# An antibody Fv against glycine reductase, one side chain at a time

A tyrosine on a helix of glycine reductase from Bacillota is the landmark of this site: in the starting design, both antibody chains meet it.

Target sequence: MKESVKMFIVTNNSKIKESFPEKDVRLIDTSYIGVLEECRKYIHKGSKLLSHPLYGSVKPNETPYRTVIMAEGDGLDYQSVELIEDAINTASKFQNDKKTPNWIESVMDDFRVIDLDIMTNTISRIQYEY

Starting Fv: VH: QVQLQESGPGLVKPSETLSLTCTVSGFSIDWYLDHWVRQAPGKGLEWLGVITPFDVATYNTPFTSRLTISVDTSKNQFSLKLSSVTAADTAVYYCARYFYTQGYHWGQGTLVTVSS VL: EIVLTQSPDFQSVTPKEKVTITCRASQSVSNWLHWYQQKPDQSPKLLIKHASTLVSGIPSRFSGSGSGTDFTLTINSLEAEDAATYYCQQSYSKHLTFGQGTKLEIK

Computed backbone of the complex, before any changes:
């Protein structure tokens, strides 16, 4: 019998919410790093990461979009604390080294499509394993 | 640069509440976790619990009914209250703040004696 | 809860000798095992994190190894200043635990 896991998705990509209307998608109007910082808040409140927060990402200084898959938990998960801090530090170094361009809307949409395509496979894999 | 200091009464009567405050001086932009650890005379280290800046605490199992850890981020302080103390609660109490980039910063410890 | 059992409880060692301290966990903690040094009347000091990563500023004579349930702290050429009590600590579980400690005395 599979253990019940209450998965949720934190994203700034509206296509994720549109493509998974039956899932707990928490859409936030924020930056790439803003998504990671929101995940940090969830971790400090007892949630945990189901995947590395940079998994499936295009370079953090190129794409404006990030999608992270999490689970509700029952206390502080120290592994998730270290992973999210490492992810924020890594993404910040990329963005400090080279700023994200002001992309035109067609390129912004391409990044949303790429993020959705990659994360669809990840979401399916995680549901199969849990 | 970041320094922690425990403060509170060094003597507490049995059945009363032990109350300590940790004051953190110096600021960091890094996120952190705040811990309380104690050490009875001649004994090893015992973890009591942790609290996050979002006021979410996890307590060591024997203490869940007696221990409260709280945080005041505006004062850069966190506190411990341990109710219904006995002589077994006599210990040096340490506060510690964990920063991902810097590791742990420990207070110097304060001895609390539970005696009539 | 995850119990950490250290060995030995006490060891008297001559300077410049190699010292090995072990820590056994009651269940796997992967590499979420850390080593601390505590000198009398001082707060603990982190030496090794994640089983084998030496903390910045700690002398290279200290090293750590192991994963899962069996872990080792090694001091390759013992210095007089290394007289202290050593603790392992796990952060795999939300409930952190320490080993009972290993006291090193230098002769």
């Amino acid at each position: 019998m599979k253990e019940s896991v209450k998965m949720f998705i934190v994203t700034n990509n509206s296509k994720i919410k549109e493509s998974f209307p039956e899932k707990d998608v928490r859409l936030i109007d924020t930056s790439y790093i803003g998504v990671l910082e929101e995940c940090r808040k969830y971790i400090h409140k007892g949630s945990k990461l189901l995947s590395h927060p940079l998994y499936g990402s295009v370079k953090p200084n190129e794409t404006p979009y990030r999608t992270v898959i999490m689970a509700e938990g029952d206390g502080l998960d120290y592994q998730s604390v270290e992973l999210i801090e490492d992810a924020i530090n890594t993404a910040s170094k990329f963005q400090n080294d080279k700023k994200t361009p002001n992309w035109i809307e067609s390129v912004m949409d391409d990044f949303r499509v790429i993020d959705l395509d990659i994360m669809t496979n990840t979401i399916s894999r995680i549901q199969y394993e849990y | 640069q970041v320094q922690l200091q425990e403060s509170g009464p060094g003597l507490v009567k049995p059945s009363e509440t032990l109350s300590l405050t940790c004051t953190v001086s110096g600021f960091s932009i890094d996120w952190y976790l705040d811990h309380w650890v104690r050490q009875a005379p001649g004994k090893g280290l015992e973890w009591l619990g942790v609290i996050t800046p979002f006021d979410v605490a996890t307590y060591n199992t024997p203490f869940t009914s007696r221990l409260t850890i709280s945080v005041d981020t505006s004062k850069n302080q966190f506190s411990l209250k341990l109710s219904s103390v006995t002589a077994a609660d006599t210990a040096v109490y340490y506060c510690a703040r964990y920063f991902y980039t810097q590791g742990y910063h420990w207070g110097q410890g304060t001895l609390v004696t539970v005696s009539s | 809860e995850i119990v950490l059992t250290q060995s030995p409880d006490f060891q008297s060692v001559t300077p410049k000798e190699k010292v090995t301290i072990t820590c056994r966990a009651s269940q796997s903690v992967s590499n979420w095992l850390h080593w601390y040094q505590q000198k009398p009347d001082q707060s603990p000091k982190l030496l090794i994190k994640h089983a084998s990563t030496l903390v910045s500023g700690i002398p290279s004579r200290f090293s750590g190894s192991g994963s899962g349930t069996d872990f080792t702290l090694t001091i390759n050429s013992l210095e007089a200043e290394d007289a202290a009590t050593y603790y392992c600590q796990q952060s795999y579980s939300k409930h952190l635990t320490f080993g009972q400690g290993t006291k090193l005395e230098i002769k």

That tyrosine is target Y78, with numbering sequential along each chain rather than by an antibody scheme. The site includes a helical stretch from R40 to K45, a loop from D74 to L76, and the helix running from Y78 through acidic E82, E85 and D86. Every structure here is predicted, and every effect on binding is computed from those models, not measured. Each mutant is built on the template, meaning the best design so far, and compared with it.

## CDR-H2 and CDR-L3

Q: What does heavy-chain F54W, a larger ring in CDR-H2, do?

A: Predicted affinity falls sharply. Phenylalanine rests against target K41, H44 and K45, whereas the tryptophan mutant cannot be placed reliably. The ring may be too bulky, though there are no contacts to confirm that.

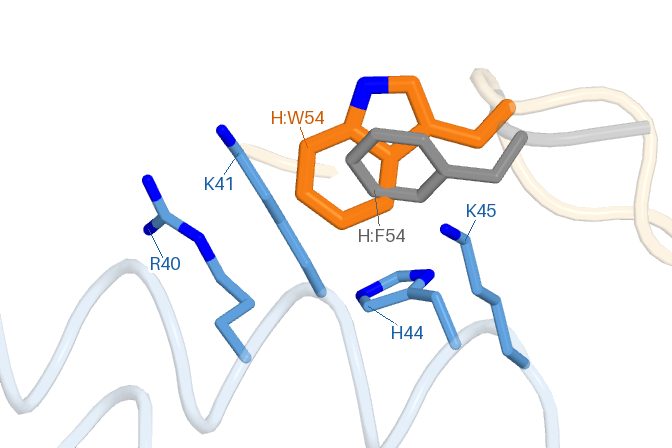
Heavy-chain F54W, with the old side chain gray, the new one orange, and target R40, K41, H44 and K45 blue. The close-ups each come from a single predicted structure, whose polar contacts are dashed; a bond that most other predictions lack is treated as absent in the text.

Q: How does light-chain L96N, a polar swap in CDR-L3, fare?

A: It ranks far lower. Leucine lies against target Y78, and asparagine yields no dependable model of the complex. An amide is probably a poor substitute for hydrocarbon beside that ring.

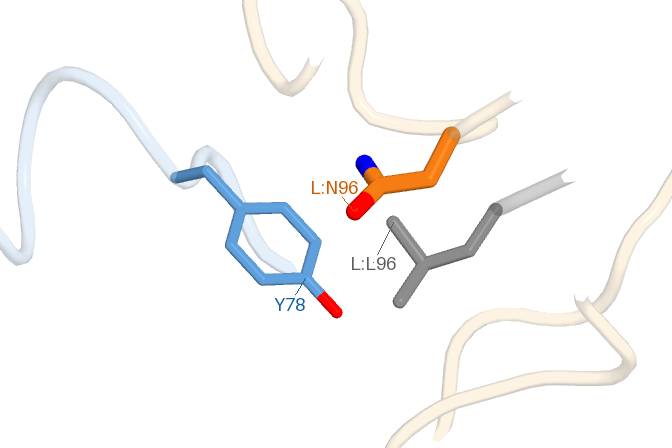
Light-chain L96N beside target Y78.

Q: And light-chain S91T, which adds a methyl group in the same loop?

A: It is predicted to bind worse. Either residue touches target Y78, but the backbone of light-chain K94 loses its hydrogen bond to that tyrosine. The methyl may nudge a closely fitted loop out of position.

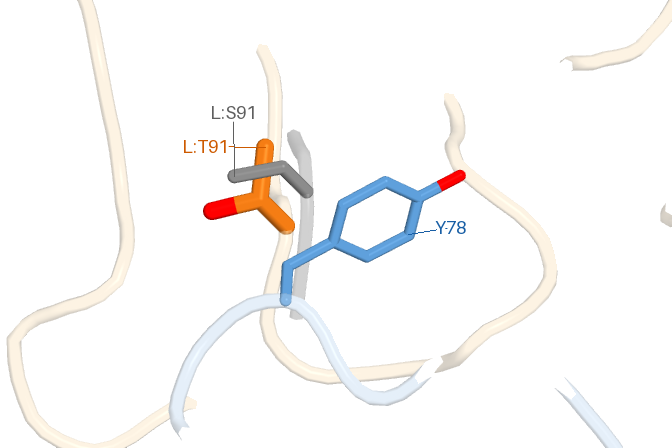
Light-chain S91T beside target Y78.

Q: Back in CDR-H2, what follows when heavy-chain F54L removes the ring?

A: Predicted affinity rises sharply, and this mutant becomes the template. Leucine keeps the contacts with target K41, H44 and K45, while heavy-chain W31 now reaches K41 and H44 too. The smaller side chain may let both loops settle against the helix.

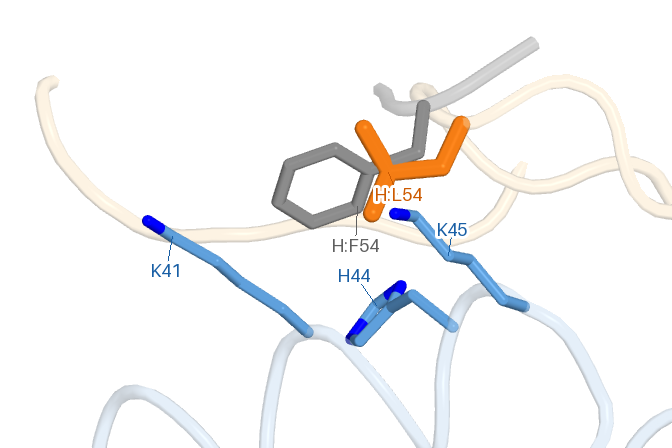
Heavy-chain F54L with target K41, H44 and K45.

Q: What comes of putting a positive charge in CDR-H2 with heavy-chain T58R?

A: The mutant ranks lower. In the template, threonine hydrogen-bonds to the backbone of target L76. Arginine instead bonds to the backbone of target D74 and touches G75. It forms no salt bridge, so confining a long, charged side chain may cost more than it returns.

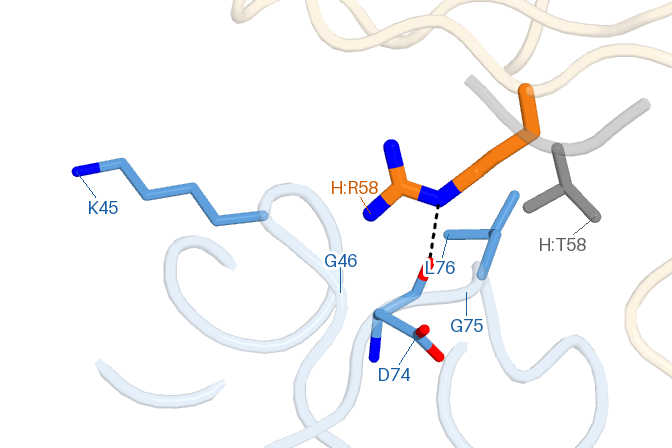
Heavy-chain T58R with target K45, G46, D74, G75 and L76.

Q: What about a nonpolar residue there, heavy-chain T58I?

A: This is predicted to be beneficial, and it joins the template. Isoleucine gives up the hydrogen bond to target L76 and leans on G75. Glycine leaves the backbone exposed, which plausibly suits a compact hydrophobic neighbour better than a charged one.

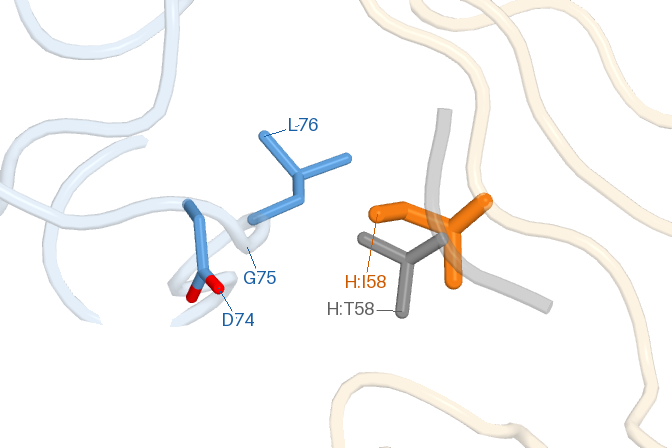
Heavy-chain T58I with target D74, G75 and L76.

## CDR-H1

Q: How does heavy-chain W31L, from aromatic to aliphatic, compare?

A: It is predicted to bind much worse. Tryptophan spans target R40, K41 and H44, while leucine misses K41. Elsewhere, heavy-chain Y98 loses its hydrogen bond to target E82. Hydrophobic character alone seems insufficient here.

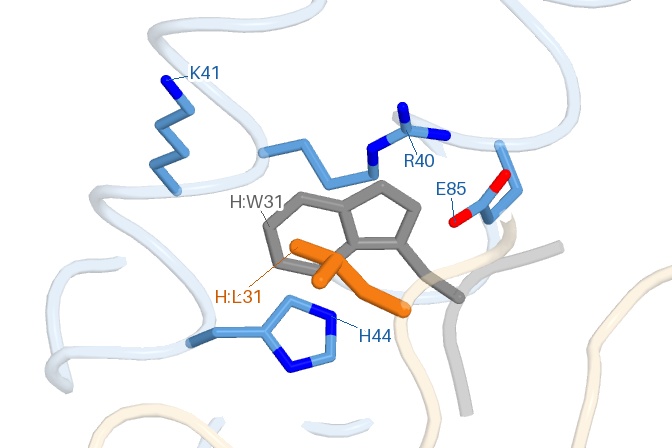
Heavy-chain W31L with target R40, K41, H44 and E85.

Q: What does heavy-chain Y32L do next door?

A: Predicted affinity falls. Tyrosine only grazes target H44, leucine makes no lasting contact, and heavy-chain Y98 gains packing against target E82. These changes do not readily explain the result; the tyrosine may help shape its own loop.

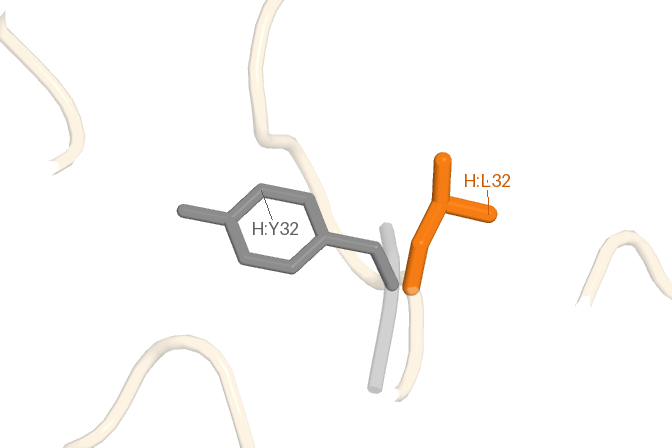
Heavy-chain Y32L, with no target residue near enough to draw.

Q: Where does heavy-chain W31R, a long and charged replacement, rank?

A: Far lower. Arginine forms a salt bridge with target E85, but lies against the like-charged R40 and leaves K41 and H44. Heavy-chain V56 also loses target H44, although heavy-chain Y98 gains packing on target E82. The new ion pair apparently cannot repay the lost coverage and likely repulsion.

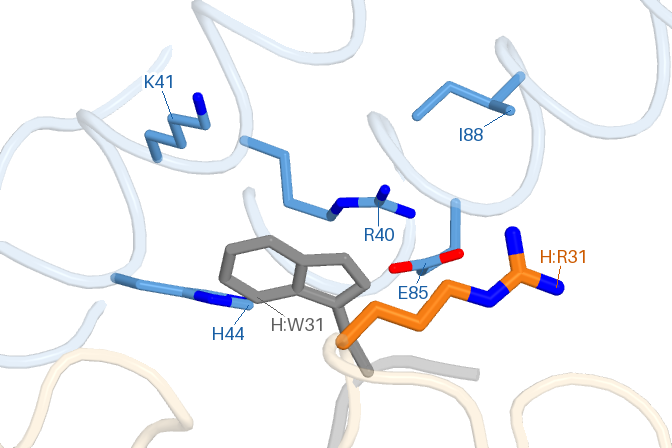
Heavy-chain W31R with target R40, K41, H44, E85 and I88.

Q: And a small polar residue, heavy-chain W31S?

A: It is predicted to be strongly deleterious. Of tryptophan's partners, serine retains only target R40. Leucine, arginine and serine all lose target K41, suggesting that the breadth of the indole ring is what matters.

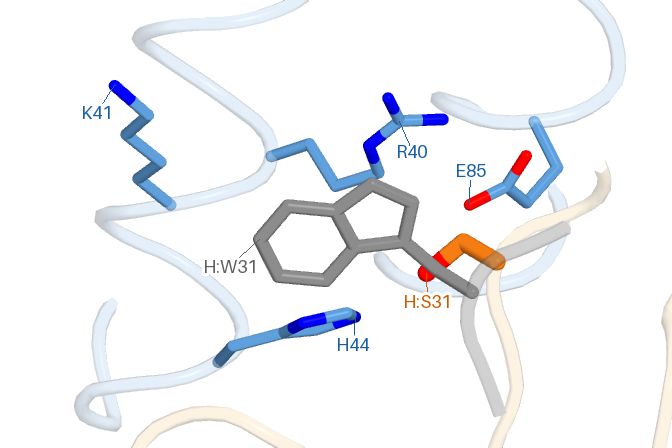
Heavy-chain W31S with target R40, K41, H44 and E85.

## The tip of CDR-H2

Q: What happens when heavy-chain L54V shortens the side chain?

A: The mutant is predicted to bind worse. Valine holds target H44 and K45 but no longer reaches K41, and heavy-chain V50 parts from target L76. The loop may sit differently around the shorter residue.

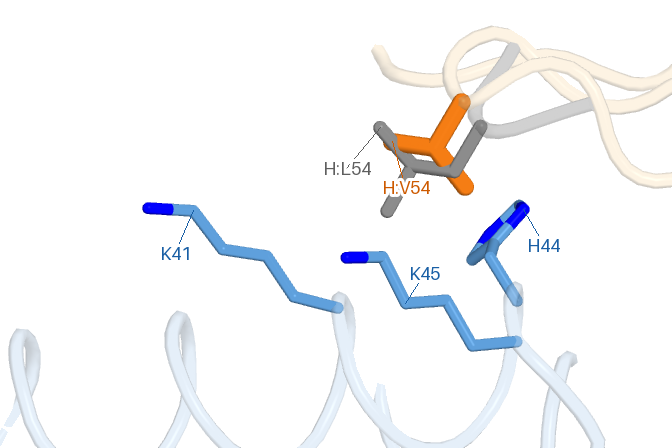
Heavy-chain L54V with target K41, H44 and K45.

Q: How does leucine's isomer do, in heavy-chain L54I?

A: Predicted affinity drops steeply. Isoleucine keeps and loses the same contacts as valine, and heavy-chain T52 also loses its hydrogen bond to the backbone of target H44. Both replacements branch next to the backbone, which may distort the loop. Since the aromatic residues also trail leucine, size and shape both appear to count.

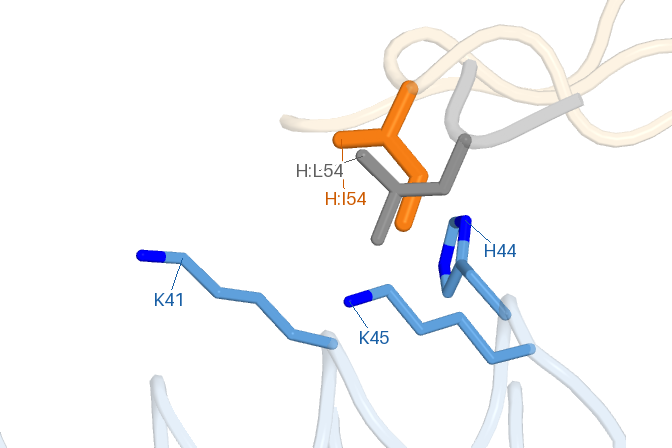
Heavy-chain L54I with target K41, H44 and K45.

Q: What is the effect of adding a ring nearby, with heavy-chain V56F?

A: The mutant ranks higher and becomes the template. Valine touches target H44 and K45; phenylalanine keeps both and extends to G46, D74, G75 and L76. Light-chain K94 also gains contact with target G75. The ring seems to fill space between the target's helix and loop.

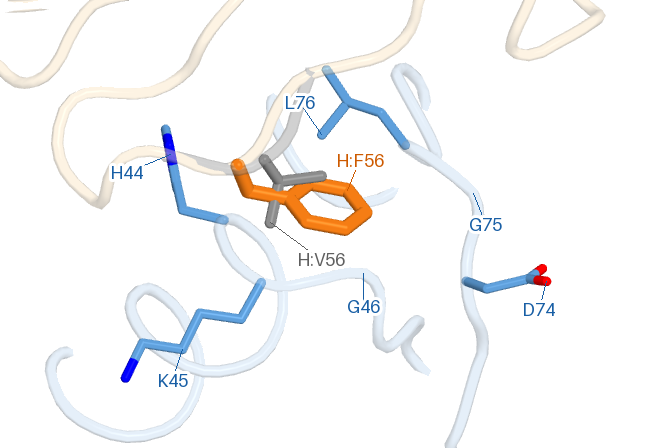
Heavy-chain V56F with target H44, K45, G46, D74, G75 and L76.

## The light-chain aromatics

Q: What does light-chain Y92L change in CDR-L3?

A: It is predicted to be neutral, so the template stays. Tyrosine hydrogen-bonds to target Q79 through its backbone, while leucine merely brushes Q79. Neither that bond nor the ring appears decisive.

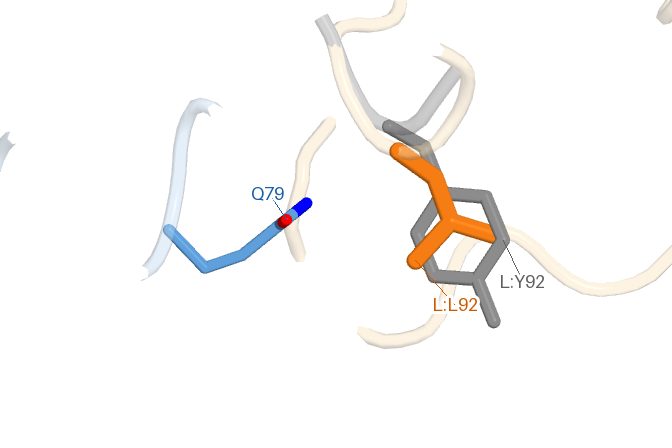
Light-chain Y92L beside target Q79.

Q: And light-chain W32Y, a smaller aromatic in CDR-L1?

A: It ranks about level and is not carried forward. Tryptophan contacts target Y78, Q79 and E82, and tyrosine only Q79. The extra coverage evidently adds little in these models.

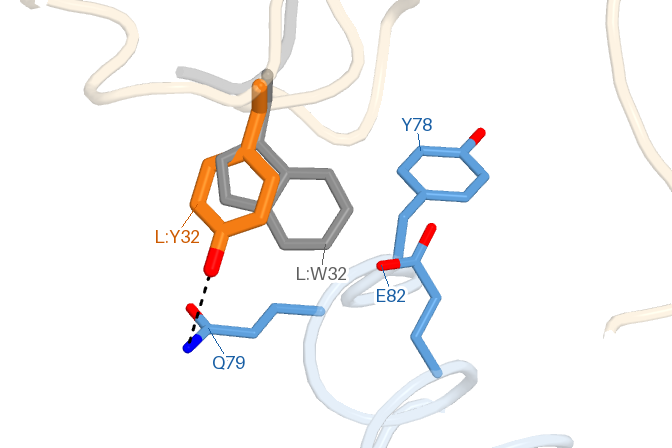
Light-chain W32Y with target Y78, Q79 and E82.

## The whole interface

The best design carries heavy-chain F54L/V56F/T58I with an unchanged light chain. It ranks far higher than the start, and its interface is predicted with confidence.

Final Fv: VH: QVQLQESGPGLVKPSETLSLTCTVSGFSIDWYLDHWVRQAPGKGLEWLGVITPLDFAIYNTPFTSRLTISVDTSKNQFSLKLSSVTAADTAVYYCARYFYTQGYHWGQGTLVTVSS VL: EIVLTQSPDFQSVTPKEKVTITCRASQSVSNWLHWYQQKPDQSPKLLIKHASTLVSGIPSRFSGSGSGTDFTLTINSLEAEDAATYYCQQSYSKHLTFGQGTKLEIK

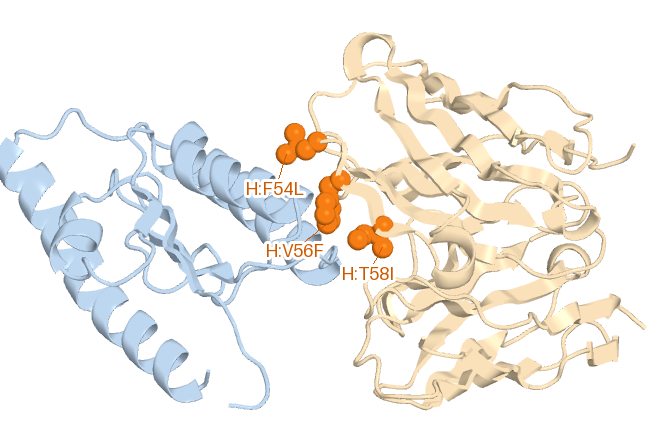
The final complex, with the target pale blue, the binder pale orange and the side chains of heavy-chain F54L/V56F/T58I as orange spheres.

Along target R40 to K45, the predictions favor well-fitted, largely nonpolar packing: a broad tryptophan at heavy-chain 31 and leucine at heavy-chain 54. Toward target D74 to L76, they favor phenylalanine at heavy-chain 56 and isoleucine at heavy-chain 58. Around target Y78, they prefer a small light-chain S91 and a hydrophobic light-chain L96. Heavy-chain Y100 and light-chain H50 hydrogen-bond to target D86 and E82 respectively, though no mutant tests them.

The models argue against rings or beta-branching at heavy-chain 54, smaller residues at heavy-chain 31, arginine at heavy-chain 31 or 58, and leucine in place of heavy-chain Y32. Light-chain 32 and 92 look more forgiving. Overall, the predictions favor side chains that cover the target's helix and adjoining loop without disturbing their neighbours' contacts.